# An antibody Fv against an Enterococcaceae excisionase

The binder covers a largely helical surface of the excisionase from Enterococcaceae. A hydrophobic patch lies beside a helix bearing exposed aspartates, while a loop containing phenylalanine and histidine leads into another helix that presents an arginine.

Target sequence: MTEKIALAETIKLPQLSMPKDEAIKYFGFEGHESTFQRLLAEFKVHPDFKSGYRAPTYKIVLININLFDQFLDWKDKNKFK

Starting Fv: VH: QVQLVQSGAEVKKPGSSVKVSCKASGGIFKLLNISWVRQAPGQGLEWMGWIFALNGRTNYAQKFQGRVIITADESSNTAYMELNSLKSEDTAVYYCAKLKRIGFSERSLGPYLLLEIWGQGTMVTVSS VL: DIVLTQTPLSLPVSLGDQASISCRSSQSLLSDDGNNYLHWYLQKPGQSPKLLIYKASNRASGVPDRFSGSGSGTDFTLKISRVEAEDLGVYFCSQSYNPSSLTFGAGTKLELK

Predicted starting complex, target first:
Amino acid sequence: MTEKIALAETIKLPQLSMPKDEAIKYFGFEGHESTFQRLLAEFKVHPDFKSGYRAPTYKIVLININLFDQFLDWKDKNKFK
Amino acid sequence: QVQLVQSGAEVKKPGSSVKVSCKASGGIFKLLNISWVRQAPGQGLEWMGWIFALNGRTNYAQKFQGRVIITADESSNTAYMELNSLKSEDTAVYYCAKLKRIGFSERSLGPYLLLEIWGQGTMVTVSS
Amino acid sequence: DIVLTQTPLSLPVSLGDQASISCRSSQSLLSDDGNNYLHWYLQKPGQSPKLLIYKASNRASGVPDRFSGSGSGTDFTLKISRVEAEDLGVYFCSQSYNPSSLTFGAGTKLELK
Repeated sequence: MTEKIALAETIKLPQLSMPKDEAIKYFGFEGHESTFQRLLAEFKVHPDFKSGYRAPTYKIVLININLFDQFLDWKDKNKFK
Repeated sequence: QVQLVQSGAEVKKPGSSVKVSCKASGGIFKLLNISWVRQAPGQGLEWMGWIFALNGRTNYAQKFQGRVIITADESSNTAYMELNSLKSEDTAVYYCAKLKRIGFSERSLGPYLLLEIWGQGTMVTVSS
Repeated sequence: DIVLTQTPLSLPVSLGDQASISCRSSQSLLSDDGNNYLHWYLQKPGQSPKLLIYKASNRASGVPDRFSGSGSGTDFTLKISRVEAEDLGVYFCSQSYNPSSLTFGAGTKLELK
């Protein structure tokens, strides 16, 4: 039940995605591209968020906006400062 | 391009609640971060919190945590701010504003924010 | 909280004057990315605030080039090279260096002598 609901929500939410270059601008990473790349590398392999990363071609990387927003929020709350 | 239109003025008694609406047009509502800021008469501006319309995730200023509820309704392209347990010092003009993320803080692991476009304001008067 | 202190609180001018408004922050607003997260707004009577300058020196869309912002760290200045009647109102500085506590200066009222 819970797993099916989470999957359905994840599938519905990945439909709103941006190309990587647009995501950099939208999430405020202009001038922070190396930081964005480090966060993206973690995002694309994270068991809870990796479905938000799609690379259908070598030139196109699509980032699910909802999942990346939640990933950044998760990082903030778990940064252990 | 994005326009924000707020609900009309309200007069409230102490102890009651107020819910102010903010209707957005001219953009993709789900991609908006909508912030709330208030301005008491003759006073400065106070940030209250914001919501990401896509997923309902909120961030509240510590002063208002527990009293403010910010929501978004995609079907009407409208964000709401509800302030509970009103006191006379809550008399203010309440603004909604579209936030833009204009940078990233590695120290806080969060965005730097800009109040880019503002609604017209809603006067809320709390008096006995 | 980061305190922003504006001076002067009232600035009487004649049309065509140069005007200069100061904003001093209780701590540095310069991020390790090289940006200062200090912004300027104009609130005309009966209106909401409108963005003029963001990140200390960048003019918002549609803002005339007679407005300029400068400064770094704790000291920031907004200048108007030739004041026009439409420029009258209250100017606020604002910081977003602390993402958990956005704060504003008390305002500077630009008014005719």

All structures and outcomes here are computed predictions, and none comes from a binding experiment. Binder residues carry H: (heavy chain) or L: (light chain), target residues have no prefix, and numbering is sequential along each chain.

Initially, H:Leu31, H:Phe52 and H:Leu54 cover the patch around Tyr26 and Ile65, H:Arg57 pairs with Asp69 and Asp73, and CDR-H3 spans Phe29, Arg38 and Lys79. Each mutant is built on and compared with the reference, the best design so far.

## H:p.Leu54Val/H:p.Arg57Lys

The predicted effect is negative. In CDR-H2, H:Leu54 rests on Ile65 and Asn66, and H:Arg57 bridges both aspartates. The mutant cannot be placed reliably, but its shorter side chains may reach these partners less well.

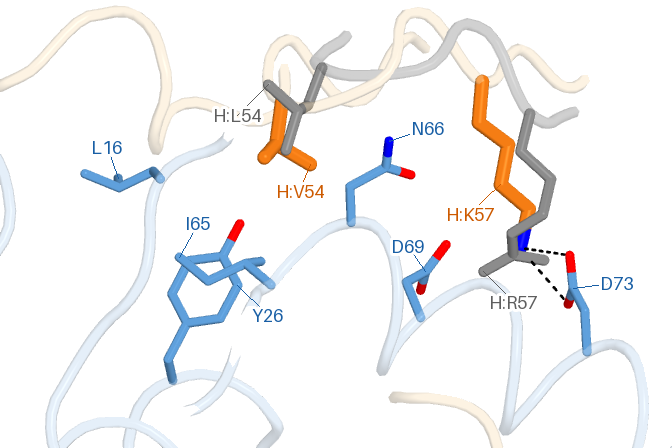
H:p.Leu54Val/H:p.Arg57Lys near Ile65, Asn66, Asp69 and Asp73, with old side chains gray, new ones orange and target residues blue. The close-ups each come from a single predicted structure, whose polar contacts are dashed; the discussion ignores those that don't recur across predictions.

## H:p.Leu54Lys/L:p.Tyr37Phe

This pair brings a large predicted loss, and no dependable pose emerges. L:Tyr37 has no stable contact to lose, so the likelier cause is a charge replacing leucine against hydrophobic Ile65.

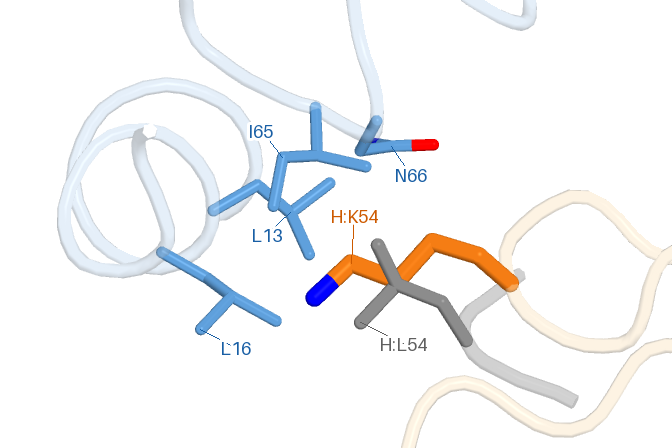
H:p.Leu54Lys overlaid on the reference pose, near Ile65 and Asn66.

## H:p.Phe104Tyr/H:p.Leu113Phe

By the model, this mutant is more likely to bind, and it becomes the reference. The CDR-H3 ring at H:104 keeps Phe29 and Leu39 and adds Leu72, giving up Thr35 and a backbone hydrogen bond to Gly28. H:113 makes no lasting contact either way. Tyrosine preserves aromatic packing, but neither change can be credited alone.

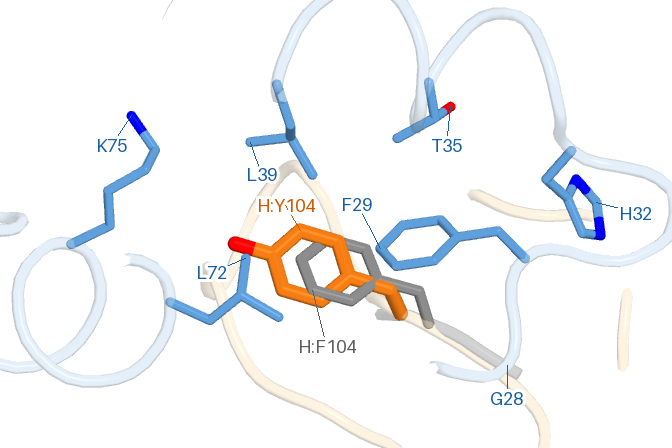
H:p.Phe104Tyr among Phe29, Thr35, Leu39 and Leu72.

## H:p.Leu31Lys/H:p.Leu109Gly

A large predicted loss follows, leaving the pose uncertain. In the reference, H:Leu31 of CDR-H1 nestles against Leu16, Met18, Tyr26 and Ile65, while H:Leu109 lies along Lys75 and Lys79. Glycine cannot supply that side-chain packing and may also loosen CDR-H3.

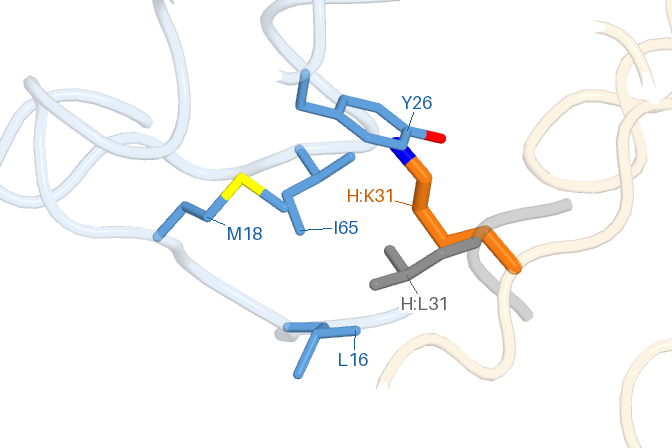
H:p.Leu31Lys overlaid on the reference pose, near Leu16, Met18, Tyr26 and Ile65.

## H:p.Arg57Gly/H:p.Ser108Ala

The model finds this mutant far less likely to bind and cannot settle its position. H:Ser108 bonds to Lys79 through its backbone, which alanine retains, so removal of the arginine's salt bridges is the more plausible cause.

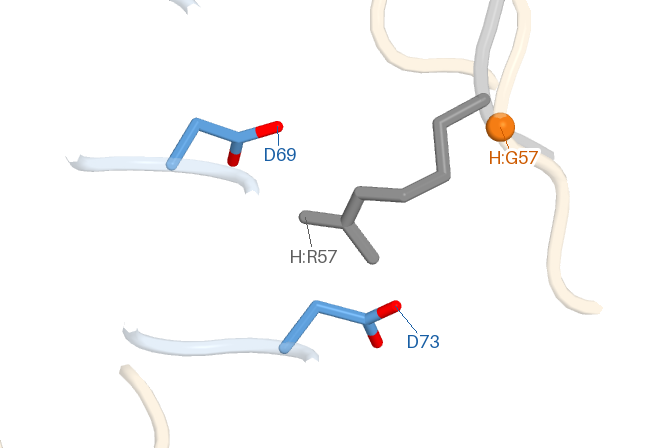
H:p.Arg57Gly overlaid on the reference pose, near Asp69 and Asp73.

## H:p.Asn33Ile/L:p.Asn98Leu

The result is a predicted gain, and both changes are kept. H:Asn33 only grazes Tyr26, and neither new side chain steadily touches the target. Elsewhere, H:Arg101 gains packing on Tyr26 and a hydrogen bond to its backbone, and L:Asp33 gains a bond to His32. The benefit may be indirect, arising from loop shape.

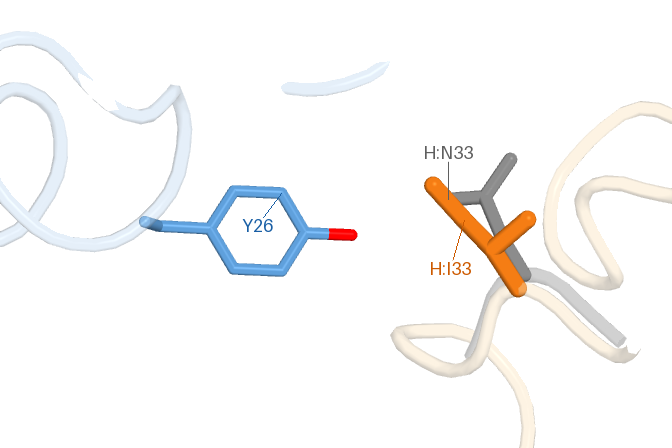
H:p.Asn33Ile beside Tyr26.

## H:p.Leu31Lys/L:p.Tyr37Lys

The predicted effect is neutral, so the reference stands. H:Lys31 loses Met18 and Ile65 but keeps the backbone bond to Tyr26 and still packs against Leu16 and Tyr26, presumably through its aliphatic stem. L:Lys37 finds no steady partner. This tolerance suggests that H:p.Leu109Gly drives the earlier loss, although the backgrounds differ.

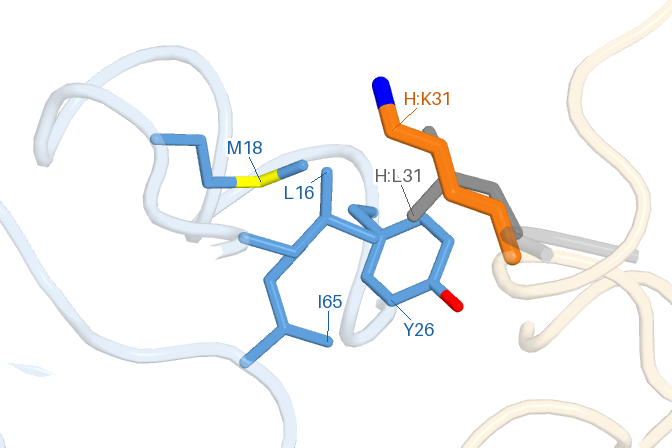
H:p.Leu31Lys with Leu16, Met18, Tyr26 and Ile65.

## H:p.Tyr104Arg/L:p.Asp33Glu

Here the predicted loss is large. L:Glu33 preserves the contacts with His32, whereas H:Arg104 leaves Thr35 and Leu39 and bonds to the backbone of Phe27 and Gly28. The binder shifts, breaking the salt bridge between H:Glu106 and Arg38. The new polar bonds appear to be a poor substitute for a ring.

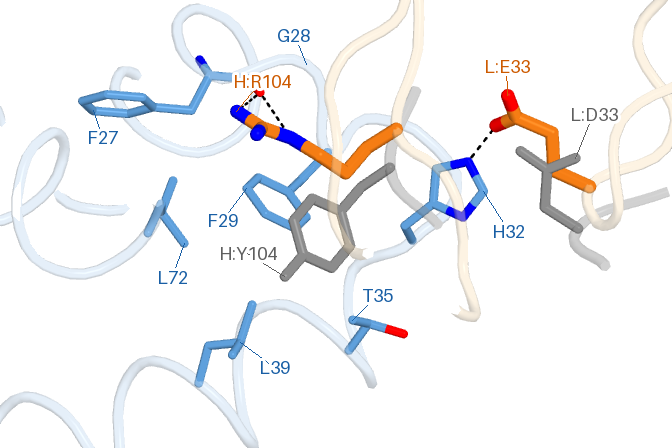
H:p.Tyr104Arg/L:p.Asp33Glu near Phe27, Gly28, Phe29 and His32.

## H:p.Lys30Arg/H:p.Tyr112Arg/L:p.Ser31Asp

Together these give a predicted gain and form the new reference. H:30 moves its glancing contact from Pro14 to Leu16, L:Asp31 now brushes His32, and H:112 still has no regular partner. H:Tyr104 trades Leu39 for a backbone hydrogen bond to His32. These small differences do not clearly explain the result.

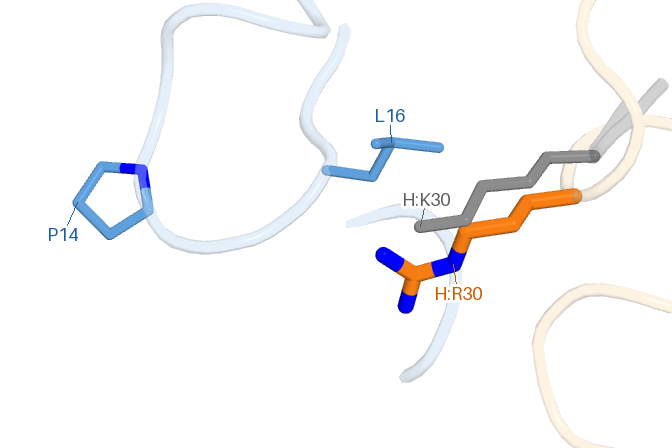
H:p.Lys30Arg near Pro14 and Leu16.

## H:p.Phe52Trp/H:p.Ser108Asn

The predicted effect is strongly negative. Tryptophan keeps the packing on Tyr26 and Asp69, adding Ile65, Asn66 and a hydrogen bond to Tyr26. However, H:Leu31 loses Ile65, H:Asn108 lacks the bond to Lys79, and H:Tyr104 loses Thr35 and its bond to His32. The bulkier ring may win contacts at its neighbours' expense.

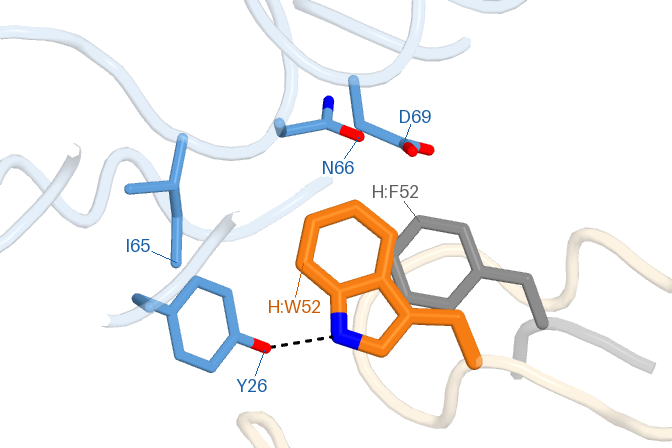
H:p.Phe52Trp with Tyr26, Ile65, Asn66 and Asp69.

## H:p.Ile28Leu/H:p.Asn55Tyr

Binding becomes much less likely, by the model. H:Asn55 hydrogen-bonds to both Asn66 and Asp69, while tyrosine keeps only the latter bond and leans on Asp69 and Gln70. H:Leu28 merely skims Leu16. A compact amide probably suits this polar spot better.

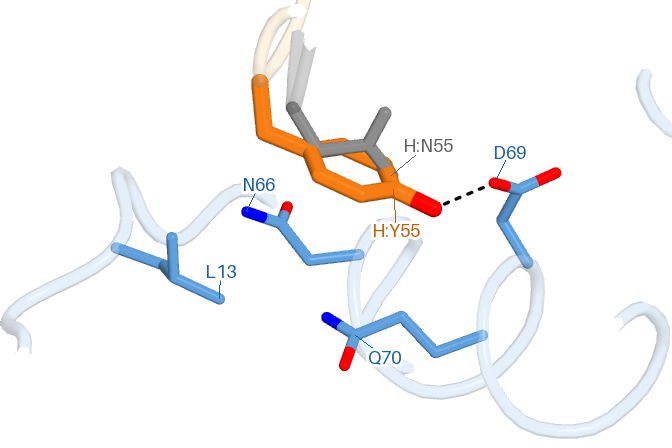
H:p.Asn55Tyr beside Asn66, Asp69 and Gln70.

## H:p.Tyr104Asp/H:p.Glu106Leu

This mutant shows a large predicted loss and has no trustworthy pose. It removes both the ring lying on Phe29, His32 and Thr35 and the carboxylate that engages His32, Thr35 and Arg38. Either removal could be responsible.

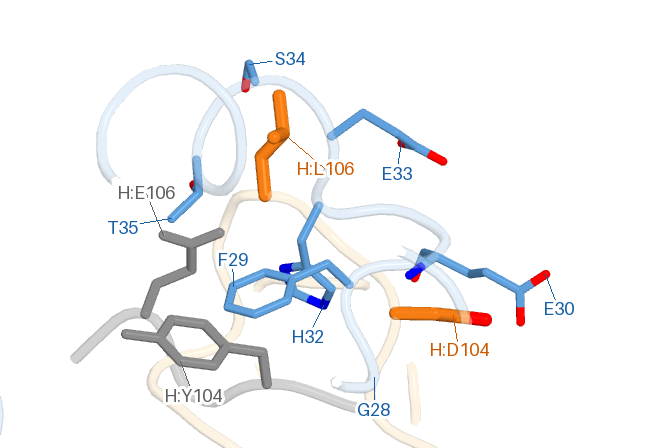
H:p.Tyr104Asp/H:p.Glu106Leu overlaid on the reference pose, near Phe29, His32 and Thr35.

## H:p.Leu31Ile/H:p.Tyr104Asn

The predicted effect is sharply negative. H:Ile31 holds Tyr26 but loses Leu16, Met18 and Ile65, perhaps because it branches closer to the backbone. H:Asn104 keeps Phe29 and bonds to the backbone of Phe27 and Gly28, as arginine does, while losing His32 and Thr35. Packing thins at both sites.

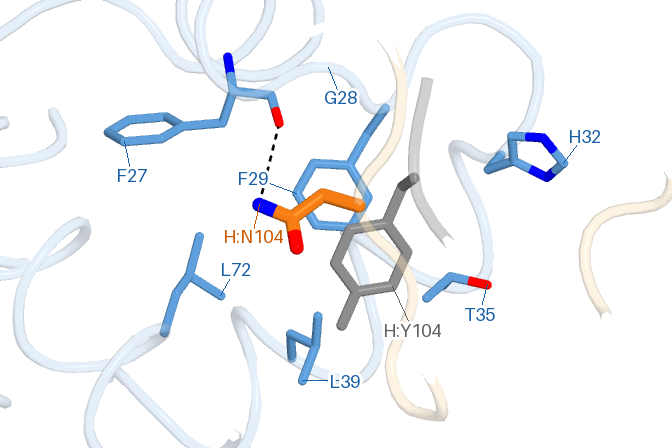
H:p.Tyr104Asn near Phe27, Gly28, Phe29 and Thr35.

## H:p.Arg57Pro/H:p.Tyr104Lys

A large loss is predicted, with the mutant's placement unresolved. Proline cannot pair with Asp69 and Asp73, and lysine offers Phe29 no aromatic face, so two separate anchors probably weaken together.

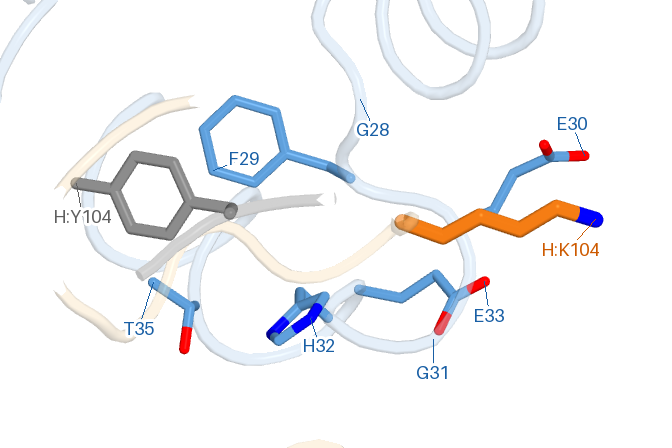
H:p.Tyr104Lys overlaid on the reference pose, near Phe29, His32 and Thr35.

## H:p.Tyr104Phe/L:p.Asp31Asn

The model rates this mutant less likely to bind. H:Phe104 stays on Phe29 but exchanges His32 and Thr35 for Leu39 and Leu72. L:31 no longer brushes His32, and L:Asp33 loses its bond there. Reduced engagement of that histidine may account for the loss.

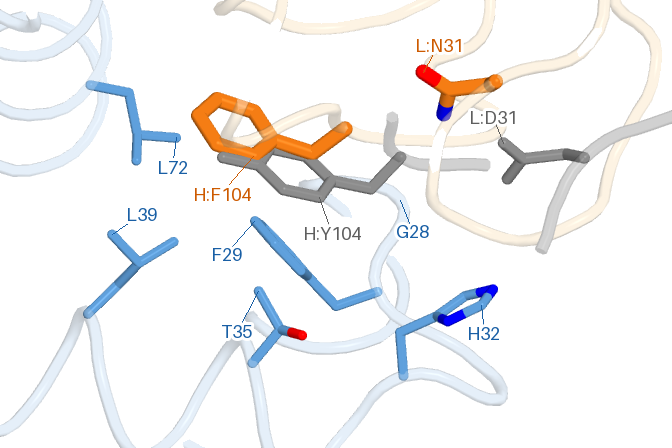
H:p.Tyr104Phe/L:p.Asp31Asn with Phe29, His32, Leu39 and Leu72.

## H:p.Leu54Met/H:p.Gly103Leu

The outcome is a predicted loss. Methionine adds Leu16 to the contacts with Ile65 and Asn66, and H:Leu103 reaches His32, where glycine only grazes Gly28. Yet H:Leu31 loses Ile65, and H:Tyr104 loses Thr35 and its bond to His32, suggesting that the added bulk displaces existing contacts.

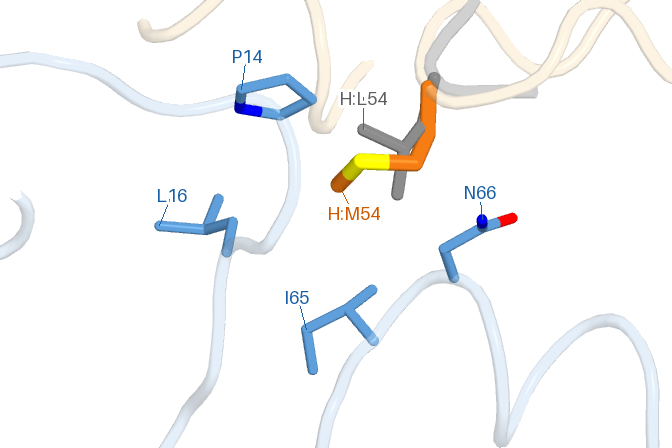
H:p.Leu54Met near Leu16, Ile65 and Asn66.

## H:p.Phe52Met/H:p.Arg101Leu

This mutant is far less likely to bind, by the model, and yields no reliable complex. In the reference, both residues press on Tyr26, and H:Arg101 also bonds to its backbone and touches Phe27. Losing both a ring and a hydrogen-bond donor plausibly undoes that grip.

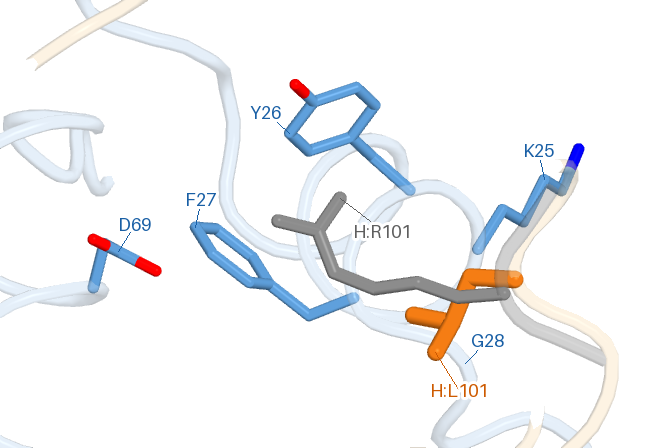
H:p.Arg101Leu overlaid on the reference pose, near Tyr26 and Phe27.

## The resulting design

The best design is the reference established by H:p.Lys30Arg/H:p.Tyr112Arg/L:p.Ser31Asp, which also carries H:p.Phe104Tyr/H:p.Leu113Phe and H:p.Asn33Ile/L:p.Asn98Leu. It shows a large predicted gain over the start, with a confidently modelled interface.

Final Fv: VH: QVQLVQSGAEVKKPGSSVKVSCKASGGIFRLLIISWVRQAPGQGLEWMGWIFALNGRTNYAQKFQGRVIITADESSNTAYMELNSLKSEDTAVYYCAKLKRIGYSERSLGPRFLLEIWGQGTMVTVSS VL: DIVLTQTPLSLPVSLGDQASISCRSSQSLLDDDGNNYLHWYLQKPGQSPKLLIYKASNRASGVPDRFSGSGSGTDFTLKISRVEAEDLGVYFCSQSYLPSSLTFGAGTKLELK

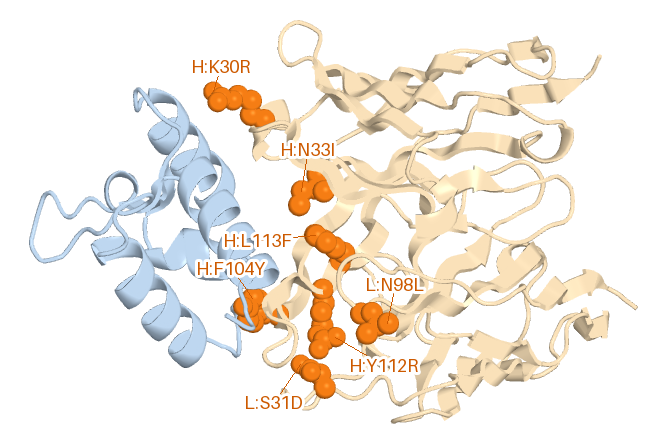
The final complex, with the target pale blue, the binder pale orange and side chains that differ from the start as orange spheres.

## What this target wants from a binder

The predictions favor an interface carried by the heavy chain, although every mutant combines changes, so individual preferences remain inferences. The patch around Tyr26 and Ile65 suits leucine at H:31 and H:54, phenylalanine at H:52 and arginine at H:101, and lysine can be tolerated at H:31. The acidic helix suits a small amide at H:55 and arginine at H:57.

Around Phe29 and His32, the model prefers an aromatic ring at H:104, particularly tyrosine, with L:Asp33 bonding to the histidine. It also favors keeping glutamate at H:106 for Arg38 and leucine at H:109 against Lys79.

Predicted losses accompany non-aromatic residues at H:104, any tested replacement of H:Leu54 or H:Arg57, and extra bulk at H:52, H:55 or H:103, even when new contacts appear. The predicted gains preserve the chemistry of the central contacts and mostly alter residues at or beyond the edge of the interface.